Mutations in a minibinder against a HicB-like antitoxin domain

The binder covered a surface of the HicB-like antitoxin of toxin-antitoxin system domain-containing protein that comprised exposed strands, a largely hydrophobic helix face and a rim of acidic residues. The starting design, a 92-residue minibinder, laid its second helix across the strands and its third against the target helix and nearby loops. All structures were predicted, and the binding changes came from a computational model's assessment of them, not from measurement.

Target sequence: MTLLSWNEYVRLALTYAEFTQNEDEGWTVEVPVLPGCVTWGESRAEAALMAEDAVHGWLVTALRFGDEIPLIDGYSLGYIDDGNGMEVAHAEVSA

Starting binder sequence: SPMTPEIRKKLISLLKKLIKALEEGKSYKKIIRILNKFLKLAESTPRVQLLKFLVLAYFIYKENNKDEEKEEQAKQAAIKVAKELIEDVKNA

Modelled complex:
Amino acid sequence: MTLLSWNEYVRLALTYAEFTQNEDEGWTVEVPVLPGCVTWGESRAEAALMAEDAVHGWLVTALRFGDEIPLIDGYSLGYIDDGNGMEVAHAEVSA
Amino acid sequence: SPMTPEIRKKLISLLKKLIKALEEGKSYKKIIRILNKFLKLAESTPRVQLLKFLVLAYFIYKENNKDEEKEEQAKQAAIKVAKELIEDVKNA
Repeated sequence: MTLLSWNEYVRLALTYAEFTQNEDEGWTVEVPVLPGCVTWGESRAEAALMAEDAVHGWLVTALRFGDEIPLIDGYSLGYIDDGNGMEVAHAEVSA
Repeated sequence: SPMTPEIRKKLISLLKKLIKALEEGKSYKKIIRILNKFLKLAESTPRVQLLKFLVLAYFIYKENNKDEEKEEQAKQAAIKVAKELIEDVKNA
């Protein structure tokens, strides 16, 4: 099992982001490799920025509540807390 | 940006819409749209960041369907914090 740093994992997850132009307003981004990771922006460019923030937020939230961090392409987020996430990850929360 | 009466009204309106969407179990797409519109206008205070994380927790628990009590708790906590933010905005 190959371990990724926090930012490497985030970048890998974002390669799977799916952008949808909404019929009524803006763009929705889903990152299906991270179940429940969804965001929205008024433009595609804004939605892309929000997607990166959403992945960071997803990881912080999952680790805070002890949820499993999925493997992506056989890579794992390096962690020591509960076998699912990196203990140091709580110190790398981005805004 | 400074809190004008127009911005104050919009922030309160978005928070009320968010509360209603959470109470009615609206889709993730509808909830996140309302939240992100609010986050774009709101000052990033600790309570605003708490609201963001509680809504994300709700999505995670709802998608996994493994812990319905935590899902409901996250939803109700998000609603409570949104109501507190309405009062914060009214008093700002």

1. With Y28N, the binder was predicted to hold the target far more firmly. In binder helix 2, Tyr28 had rested against target Val38, which the smaller Asn28 hardly reached. Elsewhere, binder Lys29 gained a salt bridge to target Glu30, binder Asn64 met target Pro35, and binder Asn65 hydrogen-bonded to target Asp67. The bulky ring may have kept the binder from settling fully. The mutation was carried forward.

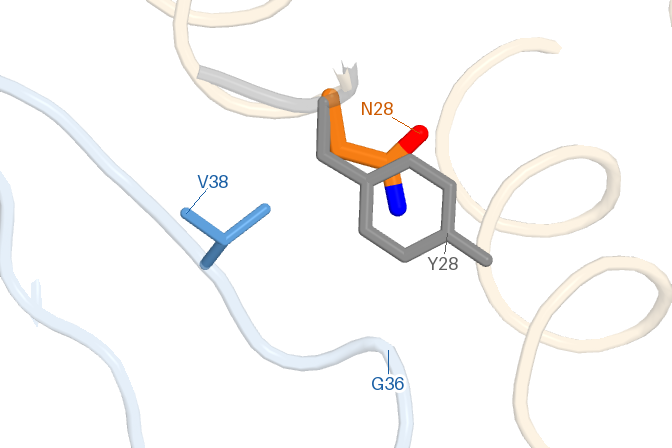
Y28N beside target Gly36 and Val38, with the old side chain in gray, the new one in orange and target residues in blue. Only one of the repeated predictions is pictured each time, with dashes for its possible hydrogen bonds; some don't hold up in repeat predictions, and the text doesn't count them.

2. F53M, applied to this binder, yielded a tighter predicted binder. In helix 3, Phe53 had touched Thr61, Arg64 and Phe65 of the target helix, and Met53 retained the latter two. No contact was added, but a flexible hydrophobic chain may have fitted this patch more easily than a rigid ring. Met53 was kept.

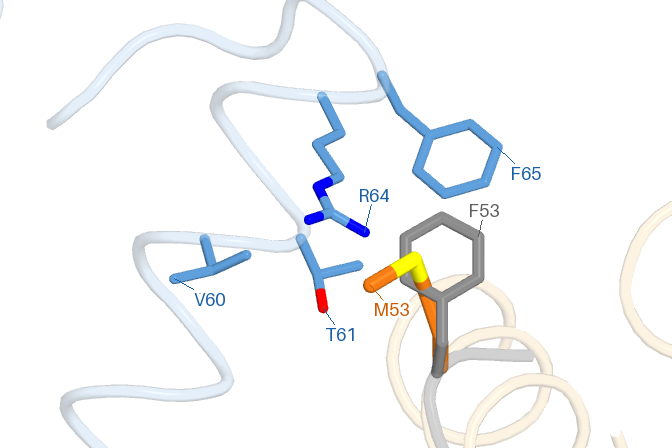
F53M with target Val60, Thr61, Arg64 and Phe65.

3. With L56T, the computed affinity for the target rose. Leu56 in binder helix 3 had lain against target Gly57 and Thr61, whereas Thr56 touched only Thr61. Binder Tyr61 gained packing and a hydrogen bond with target Asp67, while binder Lys29 lost its contacts with target Glu30. The shorter side chain possibly let the helices sit together more comfortably. This variant became the running best.

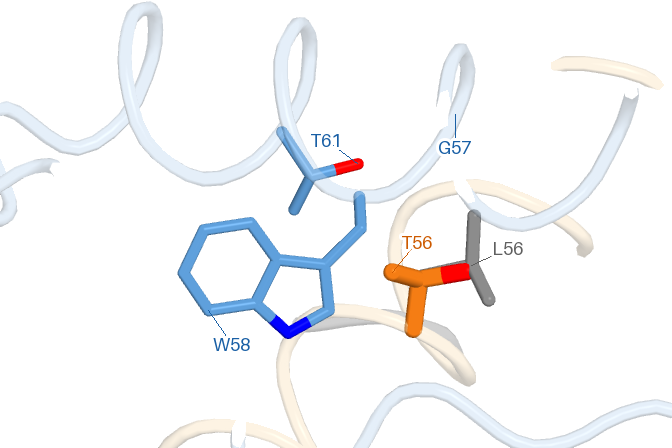
L56T with target Gly57, Trp58 and Thr61.

4. Under N36Q, modelled binding was essentially unaffected. Asn36 in binder helix 2 had hydrogen-bonded to target Thr39 and the backbone of target Trp40. The longer Gln36 kept the first bond and exchanged the second for packing against Trp40, apparently an even trade. Asn36 was retained.

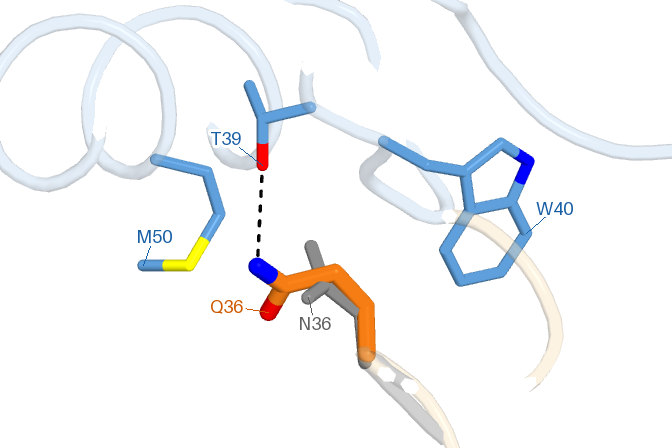
N36Q with target Thr39, Trp40 and Met50.

5. The affinity prediction for K37R showed no real departure from the running best. At this helix 2 position, both lysine and arginine formed a salt bridge with target Glu25 and leaned on target Trp40. Either long, positive side chain seemed adequate, and Lys37 stayed.

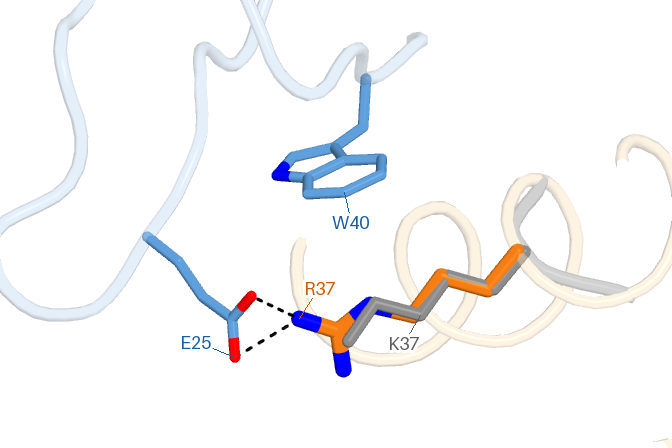
K37R with target Glu25 and Trp40.

6. The K29L mutation seemed to do nothing to predicted binding. Lys29 in binder helix 2 had touched target Thr28, and Leu29 additionally reached target Glu30 and Val38. The wider contact with the strands brought no evident benefit, and the mutation was not kept.

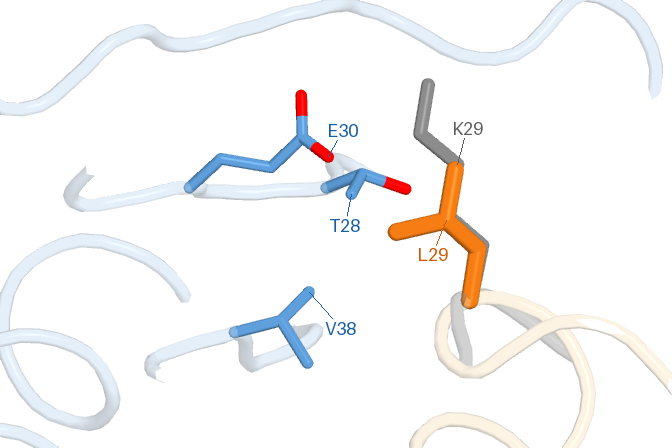
K29L with target Thr28, Glu30 and Val38.

7. With Q49E, the binder was expected to hold the target about as firmly. Neither Gln49 nor Glu49, in binder helix 3, made a persistent contact with the target, which probably explained why the added negative charge was tolerated. The running best was unchanged.

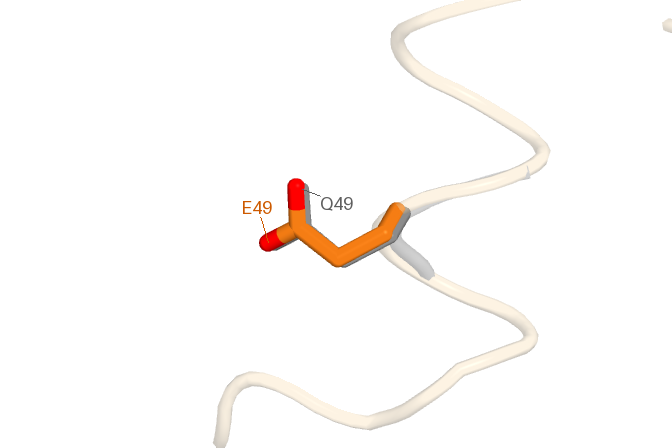
Q49E, with no target residue close enough to be drawn.

8. R33V yielded a binder predicted to be roughly equivalent to the running best. Arg33 in helix 2 had paired with target Asp24 and lain against target Trp40; Val33 preserved only the tryptophan contact. Binder Lys29 regained its packing and salt bridge with target Glu30, perhaps offsetting the loss. Arg33 was retained.

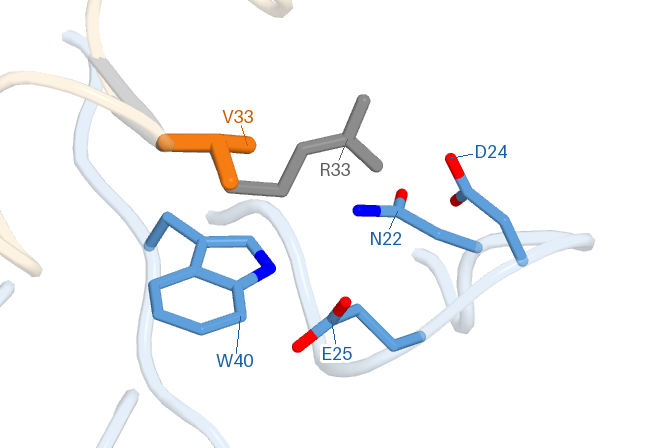
R33V with target Asn22, Asp24, Glu25 and Trp40.

9. With N36D, the computed affinity fell sharply. Binder Asp36 made the same hydrogen bonds as Asn36, to target Thr39 and the Trp40 backbone, so the contacts did not explain the decline. Because both neutral amides had been accommodated here, a likely cause was the cost of shielding a carboxylate from water against an already acidic target. The mutation was discarded.

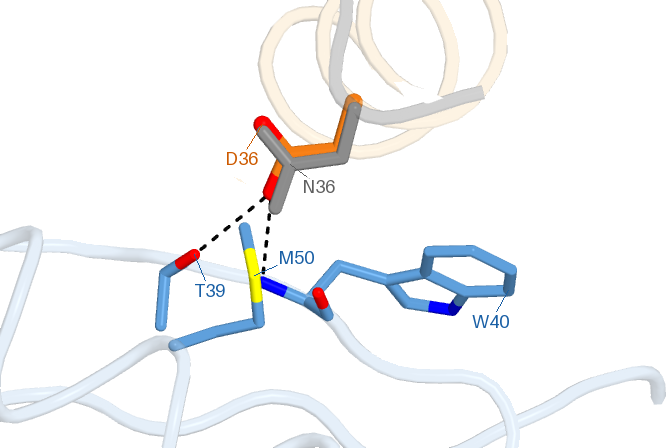
N36D with target Thr39, Trp40 and Met50.

10. Under F59Y, predicted binding was far worse. Phe59 in binder helix 3 had sat against target Gly36 and Val38. The tyrosine variant could not be placed reliably on the target, leaving its contacts unknown. Glycine lets a ring approach the backbone closely, and the added hydroxyl may have found neither room nor a hydrogen-bonding partner. Phe59 stayed.

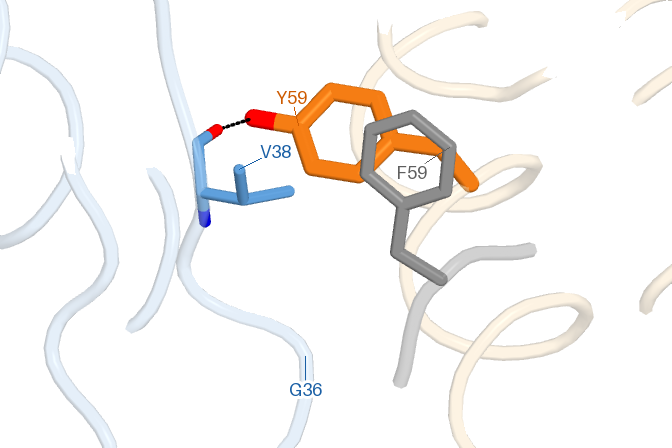
F59Y with target Gly36 and Val38.

11. The affinity prediction for M53Y showed a decline from the running best. Binder Met53 by now touched target Thr61 as well as Arg64 and Phe65, and Tyr53 met the same residues, so the contacts gave no explanation. Methionine had outperformed both phenylalanine and tyrosine, suggesting that this part of the target helix suited a slender, adaptable chain. Met53 was retained.

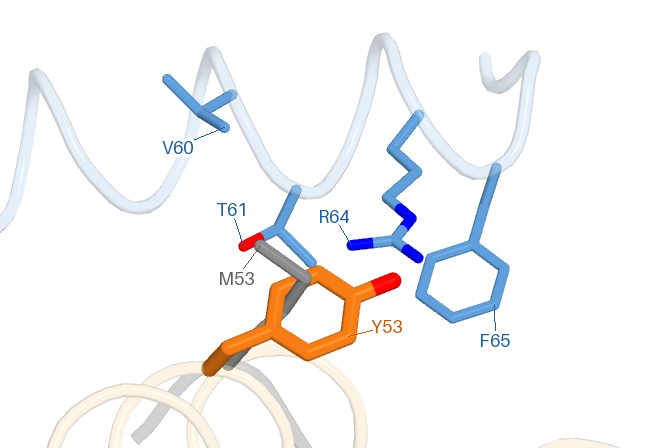
M53Y with target Val60, Thr61, Arg64 and Phe65.

12. The K40R mutation seemed to make little difference to modelled binding. Lys40 in binder helix 2 had formed salt bridges with target Glu42 and Glu46. Arg40 maintained both and added packing against Glu42, implying that the charge mattered more than the shape of the group carrying it. The mutation was not adopted.

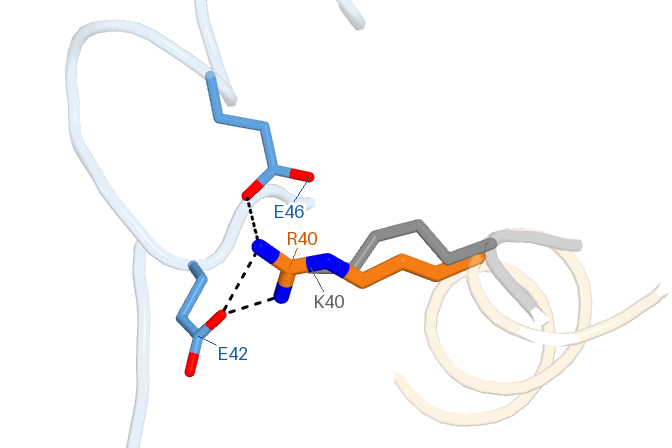
K40R with target Glu42 and Glu46.

13. With K29E, the binder was predicted to hold the target about as firmly as before. Binder Glu29 touched target Thr28, as Lys29 had. The running best had no salt bridge at this position for the charge reversal to break, which may have accounted for the tolerance. Lys29 remained.

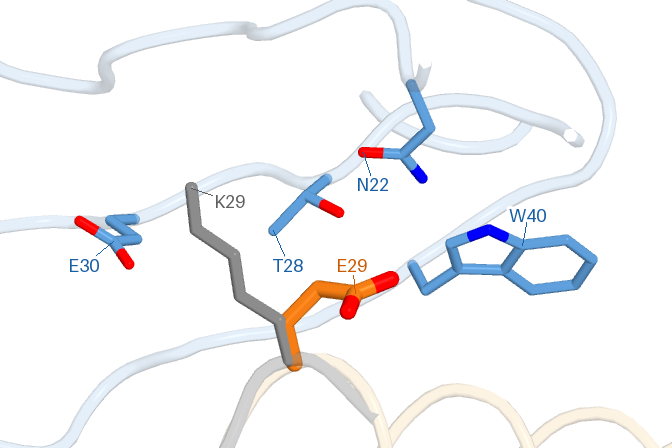
K29E with target Asn22, Thr28, Glu30 and Trp40.

14. Y61K, applied to the running best, yielded a tighter predicted binder. Tyr61 in binder helix 3 had contacted target Phe65 and Asp67 and hydrogen-bonded to the latter. Lys61 gave up Phe65 but stayed against Asp67 and formed a salt bridge with it. Binder Ile60 also reached Asp67, and binder Lys29 again paired with target Glu30. A positive charge probably complemented the acidic loop better than a neutral ring. The mutation was carried forward.

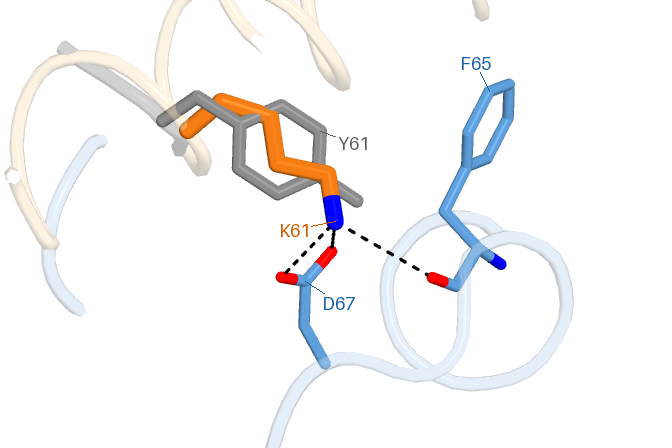
Y61K with target Phe65 and Asp67.

15. With R33F, the computed affinity stayed about where it was. Binder Phe33 lacked the arginine's salt bridge to target Asp24 but still lay against target Trp40 and also touched Glu25. Binder Asn36 gained packing with Trp40 and binder Lys66 paired with target Glu68, while binder Lys29 lost its bridge to target Glu30. The gains and losses appeared to cancel, and Arg33 stayed.

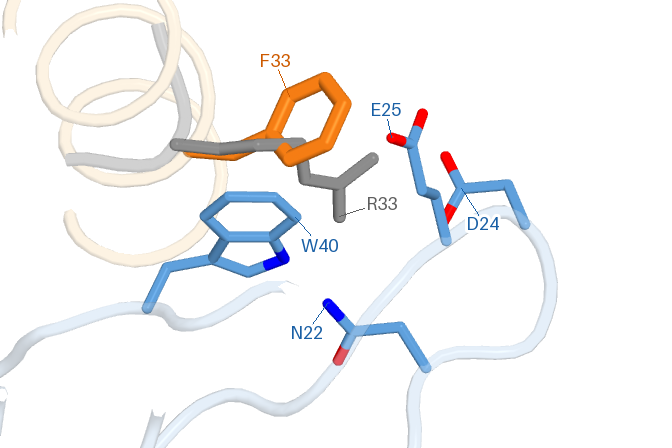
R33F with target Asn22, Asp24, Glu25 and Trp40.

16. Under R33K, modelled binding was essentially unaffected. Binder Lys33 preserved the arginine's contacts with target Asp24 and Trp40 and added packing and a salt bridge with target Glu25. Binder Lys29 exchanged its bridge to target Glu30 for a hydrogen bond to target Asn22. Every residue tried at position 33 touched Trp40, and none showed a clear advantage. The mutation was not kept.

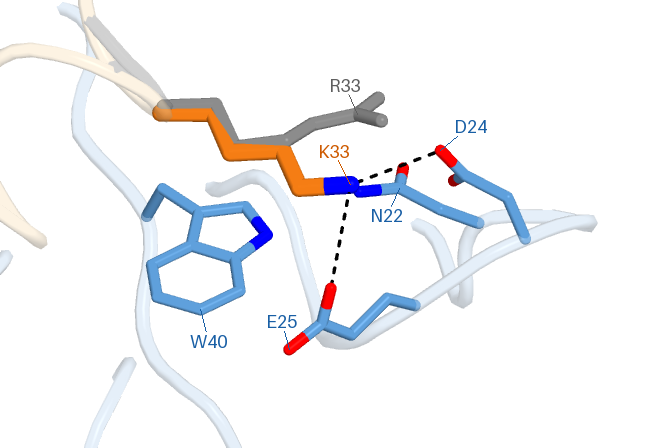
R33K with target Asn22, Asp24, Glu25 and Trp40.

The best design overall was that of trial 14, combining Y28N, F53M, L56T and Y61K. It was predicted to bind far better than the starting design, and its interface was modelled with confidence.

Final binder sequence: SPMTPEIRKKLISLLKKLIKALEEGKSNKKIIRILNKFLKLAESTPRVQLLKMLVTAYFIKKENNKDEEKEEQAKQAAIKVAKELIEDVKNA

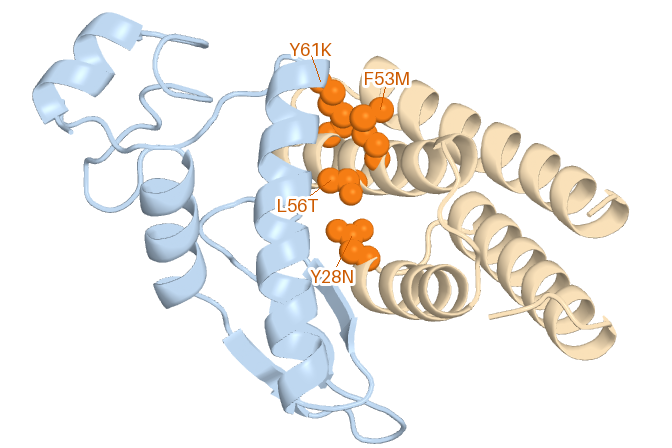
The whole final complex, with the target in pale blue, the binder in pale orange and the side chains that differ from the start as orange spheres.

Along binder helix 2, the predictions favored a neutral amide at position 36, hydrogen-bonded to the target strand at Thr39, and the smaller asparagine over tyrosine at 28. Positive side chains at 37 and 40 met target Glu25, Glu42 and Glu46, with lysine and arginine serving equally. Binder positions 29 and 33 accepted varied chemistry, and extra contacts there did not improve predicted binding.

Along binder helix 3, the predictions favored flexible methionine at 53 and compact threonine at 56 against the target helix, phenylalanine at 59 over target Gly36 and Val38, and lysine at 61 beside target Asp67. Binder Ile32, Ala57 and Ile60 supplied further hydrophobic packing, Lys52 paired with target Asp53, and Glu63 rested on target Pro35 and Gly36, although none of these positions was varied. The features to avoid were aromatic rings at binder positions 28 and 53 and, especially, a carboxylate at 36 or a ring hydroxyl at 59.